Shaping a minibinder against a deazaflavin-dependent oxidoreductase

A phenylalanine on a loop stood out in this binding site, with side chains from two of the starting binder's helices gathered around it. It belonged to the target, a deazaflavin-dependent oxidoreductase of the nitroreductase family from Actinomycetota.

Target sequence: MEGNEITATAAARFNAPVIAKFRANGGLVGGTFAGIPLLLLHSTGARTGRDHLTPLAYLEHEGRYLVFASKAGADIHPDWYFNLKANPAARIEITTDVVDVRAHELIGVERDIRFAQMTGLFPYFAAHQAKTERVFPVLALATG

Starting binder, 64 residues with three helices: MSDEDFDELMRRFERKLSELIEEFDEELKENPDEDPFEIFQKLLEKLFKEEPQFFYLFIFYFFT

Predicted complex (target, then binder):
């Protein structure tokens, strides 16, 4: 089973239980993921117009929620990235709140600084980045 | 970590993930009243206990 196929298969098995736990437990998935800040991203399919619901790890920085389009170092950006580029008006579930946000892609030095913050917290992000020519996008999700 | 070491780590992770998916499907079939999240957690706890570095790879695979 190739890496992209394994990731898609695992997502089909595990996203629903994770989302259900998130919602049942006040936005805290817990267990092996205790201490990992997660949000649920509601995005509009760029191609289909359908609603998508994606659990994502995030960093909070200056009132914004930063999400990282790493997709296990794959050569293409994740679907949620393209969804947000096509329709930056989105909604997140965080803790017990449902919040309207707008996505803004960070570029240049700002993107590099925030990505370095993430790599400092999670081993292997830099190694995954080094294995692909794709520069992993960083998006800020902000209210207002 | 060298490129060869990281590639081998990723291959091992992907193999273990495939095994975990098969085990999850089997456990869910055998225990249809059990919360799927709890089955998932039991399997991940076992995996991360044996291979602690897989925790970060899992976050990278599924939540980014």
């Amino acid at each position: 089973m190739e890496g992209n196929e394994i990731t898609a298969t695992a997502a089909a098995r595990f996203n629903a239980p994770v989302i259900a736990k998130f919602r049942a437990n006040g936005g805290l998935v817990g267990g092996t993921f205790a201490g990992i800040p997660l949000l649920l991203l509601h995005s509009t399919g760029a191609r289909t117009g359908r609603d998508h619901l994606t659990p994502l790890a995030y960093l909070e920085h200056e009132g914004r929620y930063l999400v990282f389009a790493s997709k296990a170092g794959a050569d293409i950006h994740p679907d949620w990235y393209f969804n947000l580029k096509a329709n930056p008006a989105a909604r997140i579930e965080i803790t017990t709140d449902v919040v309207d946000v707008r996505a803004h892609e960070l570029i240049g030095v700002e993107r590099d600084i925030r990505f370095a913050q993430m790599t400092g917290l999670f081993p292997y992000f830099a190694a995954h980045q080094a294995k692909t020519e794709r520069v992993f996008p960083v998006l800020a999700l902000a209210t207002g | 970590m060298s490129d060869e070491d990281f590639d081998e780590l990723m291959r091992r992770f992907e193999r273990k993930l495939s095994e975990l998916i098969e085990e999850f499907d089997e456990e869910l079939k055998e225990n249809p009243d059990e919360d799927p999240f709890e089955i998932f957690q039991k399997l991940l706890e076992k995996l991360f206990k044996e291979e602690p570095q897989f925790f970060y790879l899992f976050i990278f695979y599924f939540f980014t």

That residue was the target's Phe33. The binder's first helix ran past target Arg13 and Phe14, its second met Pro17 and the Phe33 loop, and its third reached from that loop to Ala57, Ala72 and Tyr124. All structures and binding outcomes here came from computation, not experiment. Each step made replacements in the best binder so far, called the reference.

Step 1 changed glutamine 53 to glutamate in the third helix, where the glutamine had touched and hydrogen-bonded to target Tyr124. The replacement was expected to leave binding about as it was, and it was not kept. Glu53 stayed against the ring without the hydrogen bond, suggesting that this bond contributed little.

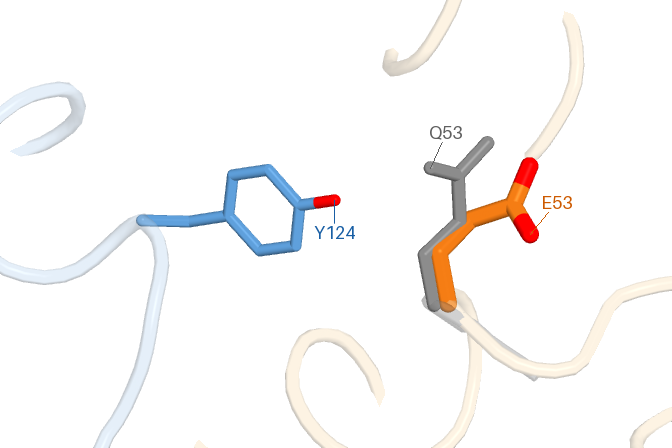
Glutamine 53 to glutamate beside Tyr124, with the old side chain gray, the new one orange and the target blue. Here and below, any dashes link polar atoms that lie close in one sampled model; the discussion ignores those that don't recur across predictions.

Step 2 changed phenylalanine 63 to tyrosine and threonine 64 to serine. Phe63 had sat among target Val18, Phe33, Leu38 and Pro55 through Ala57, while the terminal Thr64 touched Phe125 and bonded to the Lys71 backbone. This binder was predicted to stick about as well as the reference, which stayed. Tyr63 preserved a backbone hydrogen bond to target Ala57, and Ser64 added bonds to Ser70 and Trp80, perhaps offset by lost packing on Val18 and Phe125.

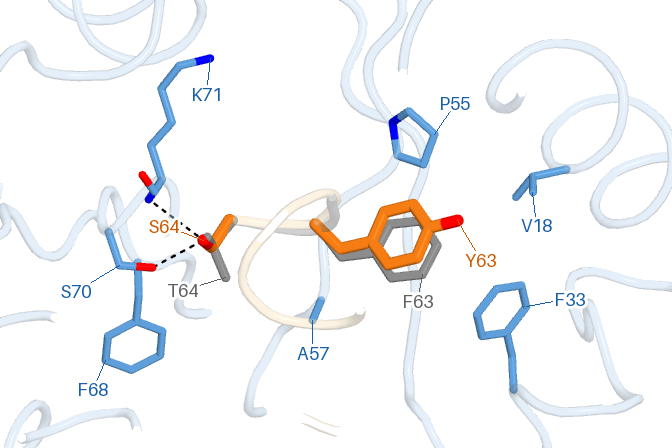
Phenylalanine 63 to tyrosine and threonine 64 to serine, near target Phe33, Ala57, Ser70 and Lys71.

Step 3 changed phenylalanine 6 to tyrosine and phenylalanine 62 to leucine. Phe6, in the first helix, had rested on target Tyr124, Ala127, His128 and Lys131, and Phe62, in the third, on Ala10. The pair strengthened predicted binding and entered the reference. The new hydroxyl bonded to target His128, while binder Leu62 and Phe58 both reached Phe14. Either the polar bond or the rearranged hydrophobic packing could have been responsible.

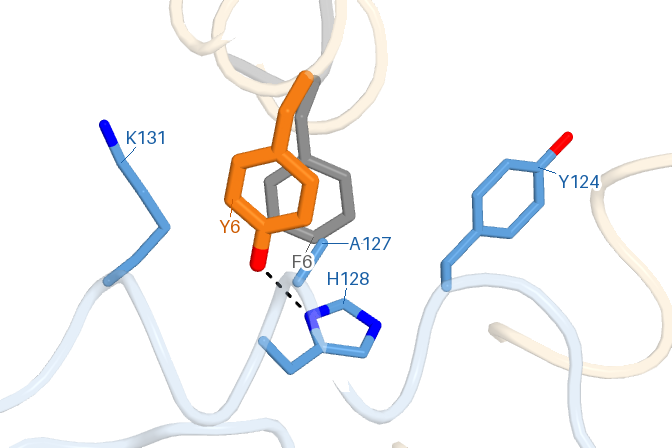
Phenylalanine 6 to tyrosine among target Tyr124, Ala127, His128 and Lys131.

Step 4 changed aspartate 25 to proline in the first helix and phenylalanine 40 to glycine in the second. Asp25 had formed a salt bridge with target Arg13, and Phe40 had covered Phe14, Val18 and Phe33. Taking on both produced essentially no change in computed binding, and neither was kept. The salt bridge vanished, and Gly40 only grazed target Phe14. The contacts did not explain this tolerance, especially as both new residues usually destabilize helices.

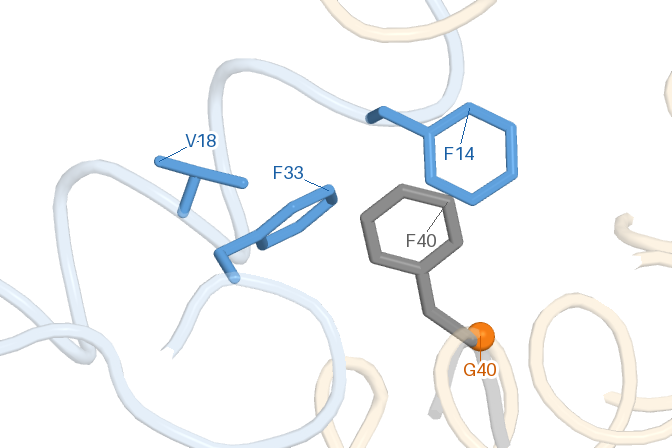
Phenylalanine 40 to glycine opposite target Phe14, Val18 and Phe33.

Step 5 changed tyrosine 6 to leucine and glutamine 53 to lysine. Tyr6 had touched target Ala127, His128 and Lys131, bonding to the histidine, while Gln53 now only brushed Tyr124. In predicted binding, this was neither a gain nor a loss, so the reference stood. Leu6 retained the packing without the bond, and Lys53 remained peripheral. The bond to target His128 therefore seemed dispensable.

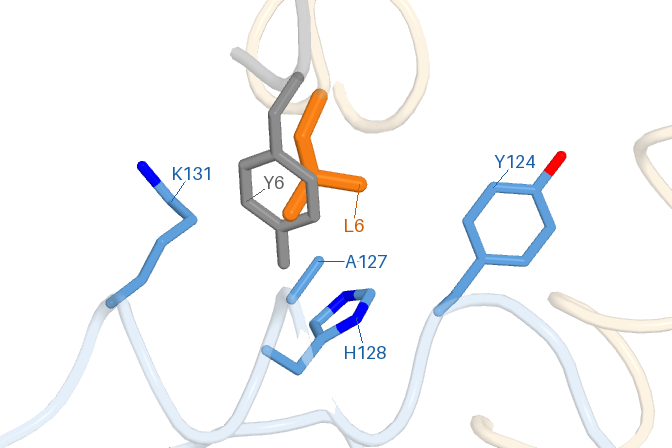
Tyrosine 6 to leucine near target Tyr124, Ala127, His128 and Lys131.

Step 6 changed phenylalanine 24 to leucine in the first helix, where the ring had lain against target Arg13 and Phe14. The replacement was expected to weaken binding and was dropped. Leu24 still reached Phe14, but both it and binder Asp25 ceased to pack against Arg13. A broad aromatic face probably supported the arginine better than a shorter, branched side chain could.

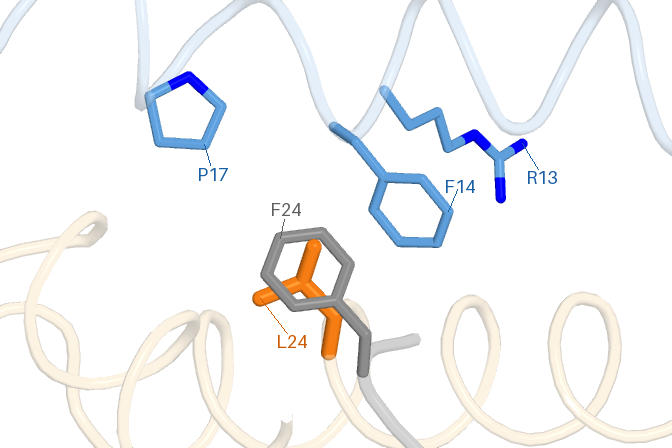
Phenylalanine 24 to leucine beside target Arg13, Phe14 and Pro17.

Step 7 changed isoleucine 21 to serine, one turn earlier. The isoleucine had contacted target Ile6, Thr9, Ala10, Arg13 and Phe14. The binder bearing serine was predicted to stick better and became the reference. Ser21 touched only Phe14, but binder Phe24 reached target Pro17, and binder Tyr61 bonded to the backbone of target Ala11. A smaller residue may have let the surrounding surfaces settle together more favorably.

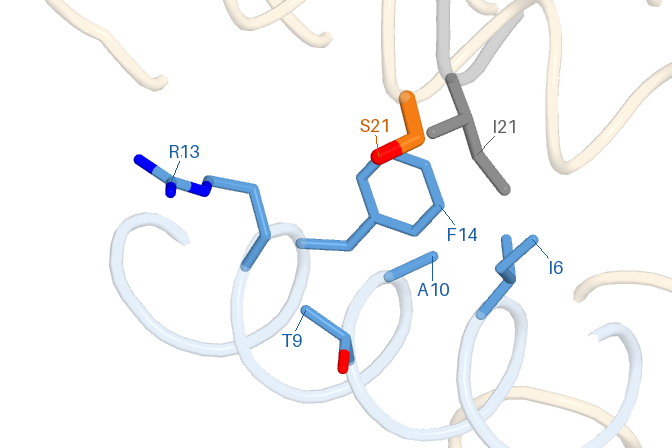
Isoleucine 21 to serine facing target Ile6, Thr9, Ala10, Arg13 and Phe14.

Step 8 changed proline 36 to methionine and tyrosine 56 to isoleucine. Pro36, in the second helix, had scarcely met target Pro17, while Tyr56, in the third, leaned on Phe122 and Tyr124. The pair left modelled binding about unchanged and was set aside. Met36 lay against target Ala16 and Pro17, and Ile56 kept the tyrosine's partners, so a ring seemed unnecessary there.

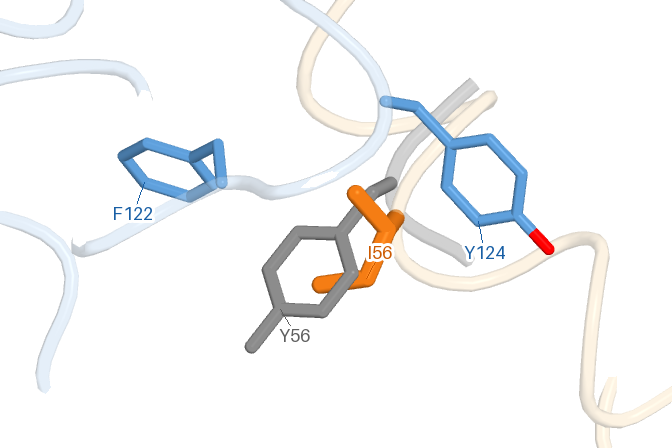
Tyrosine 56 to isoleucine beside target Phe122 and Tyr124.

Step 9 combined phenylalanine 40 to aspartate with tyrosine 56 to isoleucine. Phe40 had covered target Phe14, Val18 and Phe33, and Tyr56 had met Phe122 and Tyr124. The computed result was a large loss of binding, and both were discarded. Asp40 gained a salt bridge to target Arg13 but left Val18 and Phe33, and Ile56 lost Tyr124. Since Gly40 and Ile56 had each been tolerated in other pairs, the likeliest cause was placing a charge against a hydrophobic patch, more than losing the ring.

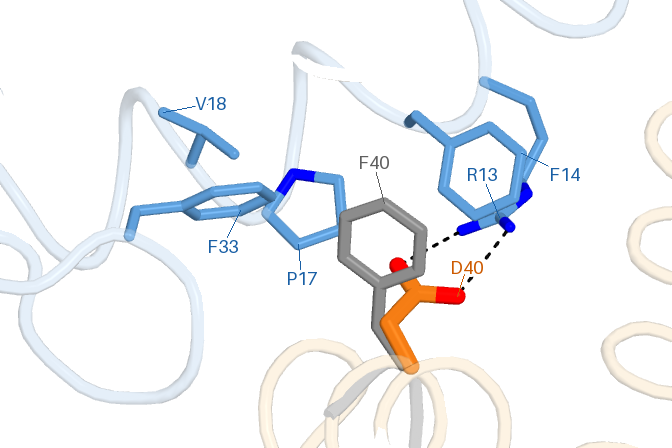
Phenylalanine 40 to aspartate near target Arg13, Phe14, Val18 and Phe33.

Step 10 changed aspartate 3 to tyrosine and phenylalanine 58 to methionine. Asp3, in the opening loop, had grazed target Lys131, while Phe58, in the third helix, spanned Phe14 and Phe33. Predicted binding was roughly level with the reference, which was retained. Tyr3 found target Ala130, and Met58 barely reached Phe33. Methionine may have preserved enough hydrophobic bulk, or the tyrosine may have compensated.

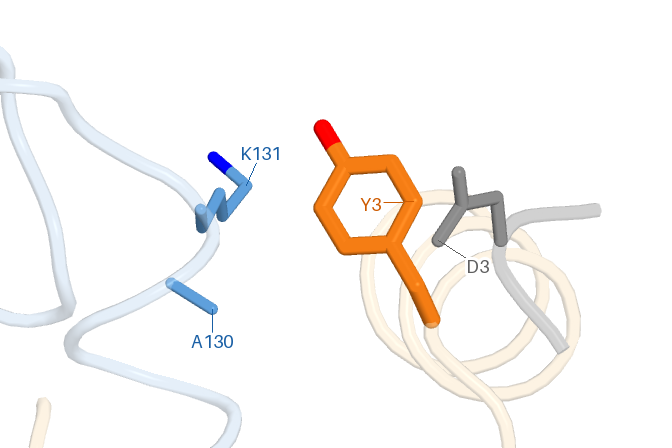
Aspartate 3 to tyrosine near target Ala130 and Lys131, with the old binder overlaid on the new pose.

Step 11 changed glutamine 41 to aspartate and leucine 57 to isoleucine. Gln41, in the second helix, had lain on target Gly31 and Thr32 and hydrogen-bonded to the latter; Leu57, in the third, had touched His128. The pair was expected to weaken binding and was dropped. Asp41 kept the bonds but lost packing on Thr32, and Ile57 shifted to target Tyr124. The shorter, charged aspartate may have fitted the loop poorly, though either replacement could have caused the loss.

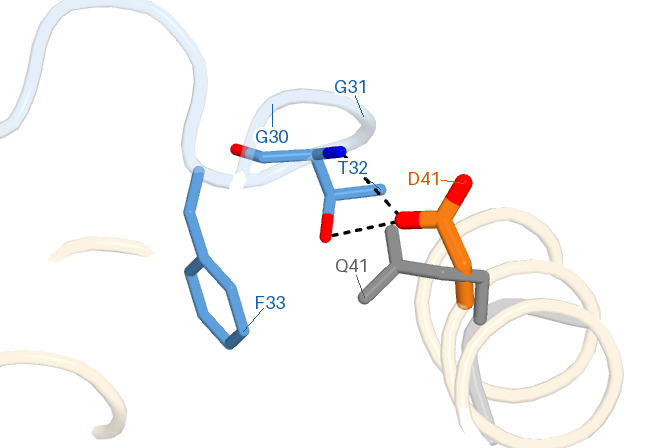
Glutamine 41 to aspartate along target Gly30, Gly31, Thr32 and Phe33.

Step 12 changed phenylalanine 40 to leucine and glutamine 53 to glutamate. The former had contacted target Phe14, Val18 and Phe33, and the latter had skimmed Tyr124. This binder was modelled as sticking about as well as the reference and did not displace it. Leu40 held only Phe14, and Glu53 stayed marginal. This fitted the idea that position 40 tolerated shrinking better than it tolerated a negative charge.

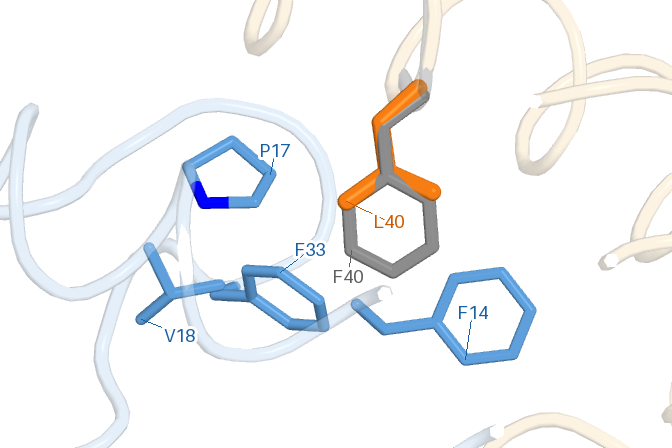
Phenylalanine 40 to leucine facing target Phe14, Pro17, Val18 and Phe33.

Step 13 changed aspartate 3 to glutamate and phenylalanine 37 to glutamine. Asp3 had hardly touched target Lys131, whereas Phe37, in the second helix, nestled against Pro17, Lys21 and Val29. The pair greatly weakened predicted binding and was rejected. Glu3 made no lasting contact, and Gln37 met only target Pro17 and Ala20. Putting a polar amide on a largely nonpolar surface was the more plausible cause, although it was not tested alone.

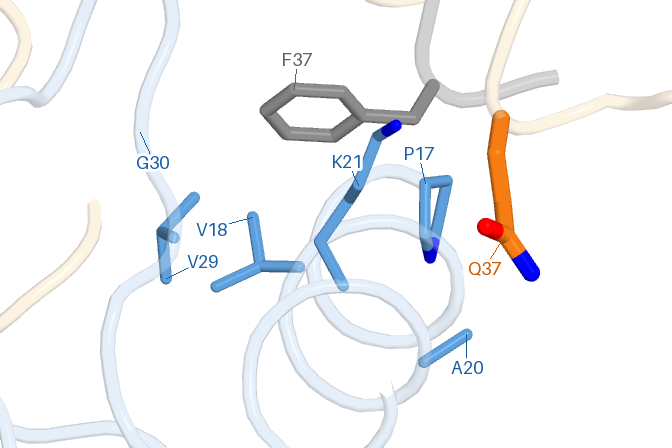
Phenylalanine 37 to glutamine among target Pro17, Ala20, Lys21 and Val29.

Step 14 changed glutamate 45 to aspartate and isoleucine 59 to leucine. Glu45, in the second helix, had brushed target Thr32, and Ile59, in the third, had rested on Phe33 and Ile36. Taking on these replacements brought a predicted loss of binding, so the reference stayed. Both new residues kept the same partners. Elsewhere, binder Ser21 and Leu62 lost contacts, but similar losses had been tolerated in step 10, leaving the result unexplained.

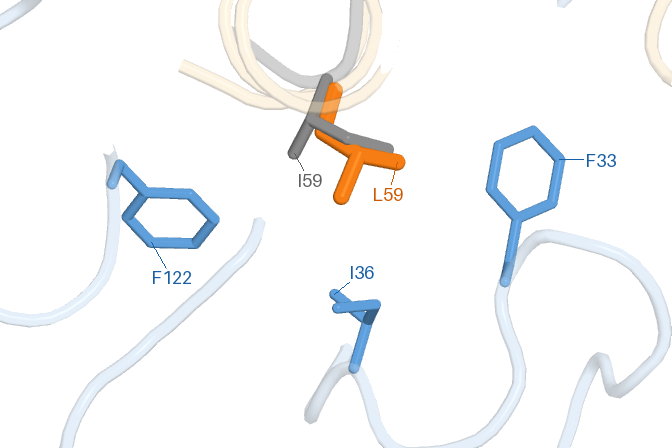
Isoleucine 59 to leucine near target Phe33, Ile36 and Phe122.

Step 15 changed phenylalanine 58 to asparagine, at the ring spanning target Phe14 and Phe33. In computed binding, this was a long way backward from the reference, and it was discarded. Asn58 made only glancing contact with Phe33. Methionine had made equally little contact in step 10 without this penalty, so hydrophobic bulk, perhaps supporting the binder's own core, seemed more important than the ring's particular contacts.

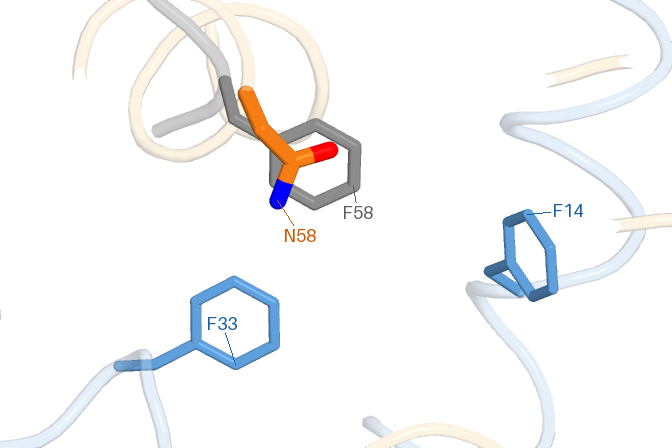
Phenylalanine 58 to asparagine beside target Phe14 and Phe33.

Step 16 changed phenylalanine 63 to tyrosine alone, in the target pocket lined by Val18, Phe33, Leu38 and Pro55 through Ala57. Binding was expected to stay much the same, and the replacement was not adopted. Tyr63 gained a hydrogen bond to target Asn15, but binder Tyr61 lost its bonds to the backbone of target Thr7 and Ala11, possibly an even trade.

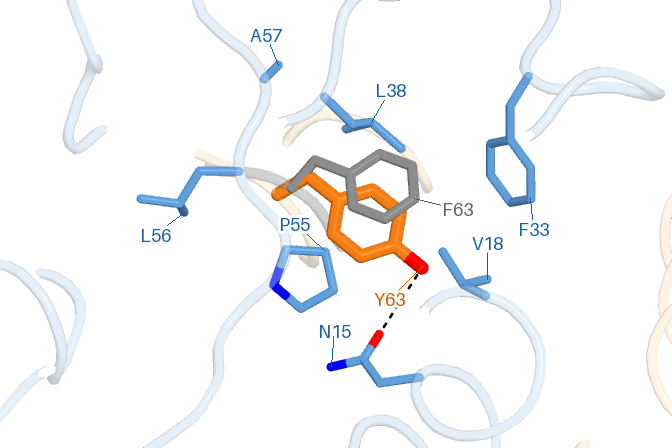
Phenylalanine 63 to tyrosine among target Asn15, Phe33, Leu38 and Ala57.

Step 17 combined phenylalanine 55 to tyrosine with phenylalanine 63 to tyrosine. Phe55, in the third helix, had just grazed target Thr32, and Phe63 had filled the pocket beside Leu38. The binder bearing both was predicted to stick better and became the reference. Tyr55 pressed against Thr32 and bonded to its backbone, while Tyr63 again bonded to target Asn15. Because Tyr63 alone had been neutral, the gain pointed to the hydroxyl of Tyr55 securing the loop, though it may have needed both tyrosines.

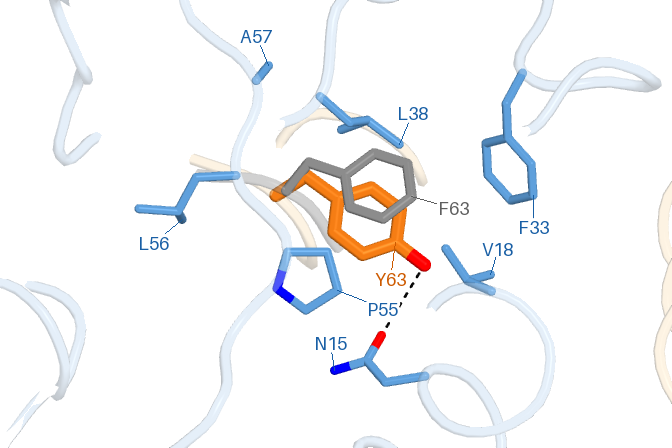
Phenylalanine 63 to tyrosine with target Asn15, Val18, Phe33, Pro55 and Leu56.

Step 18 changed threonine 64 to serine at the binder's tip, which had hydrogen-bonded to target Ser70 and Lys71. The replacement left predicted binding essentially unchanged and was not kept. Ser64 added bonds to target Phe68 and Trp80 while the binder's first helix lost some packing, so the changes may have cancelled.

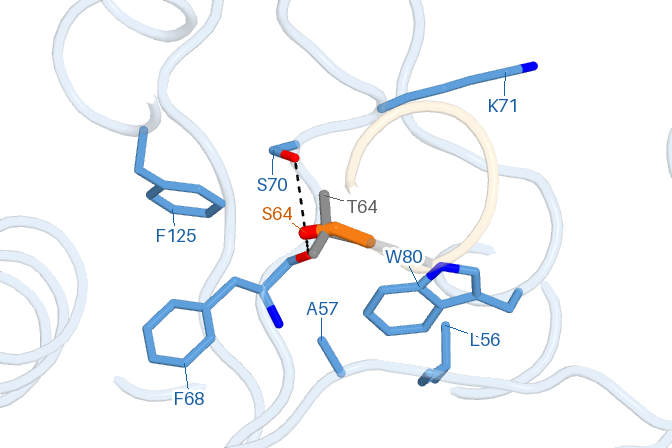
Threonine 64 to serine near target Phe68, Ser70, Lys71 and Trp80.

The best design was thus the one from step 17, carrying Tyr6, Ser21, Tyr55, Leu62 and Tyr63. It was predicted to bind far better than the starting binder, with a confidently modelled interface.

Final sequence: MSDEDYDELMRRFERKLSELSEEFDEELKENPDEDPFEIFQKLLEKLFKEEPQFYYLFIFYLYT

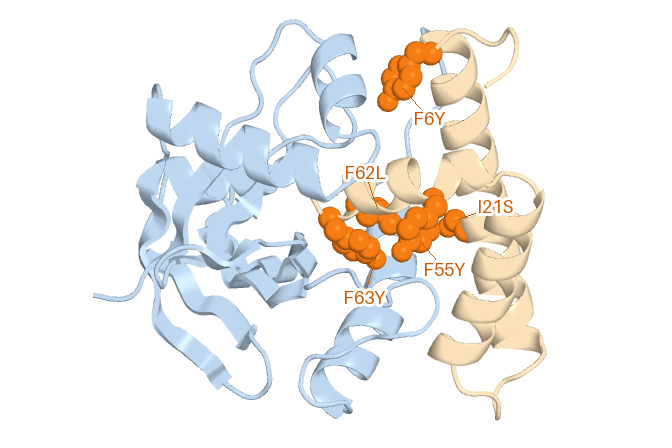
The final complex, with the target pale blue, the binder pale orange and side chains differing from the start as orange spheres.

Overall, the predictions favored hydrophobic cover over target Phe14, Pro17 and Phe33, edged with hydrogen bonds. On the binder, that meant aromatic rings at 24 and 37, a bulky nonpolar residue at 58, an uncharged one at 40 and a small serine at 21. Either phenylalanine or tyrosine suited 63, whose backbone paired with target Ala57, and tyrosine at 55, tested alongside Tyr63, suited target Thr32. Binder Tyr6 and Leu62 were favored as a pair, and the case for keeping Gln41 and Ile59 also rested on paired replacements. Positions 3, 53, 56 and 64 appeared more forgiving. The choices to avoid, by these predictions, were leucine at 24 and, above all, polar or charged side chains like those tried at 37, 40 and 58, even when one offered a new salt bridge.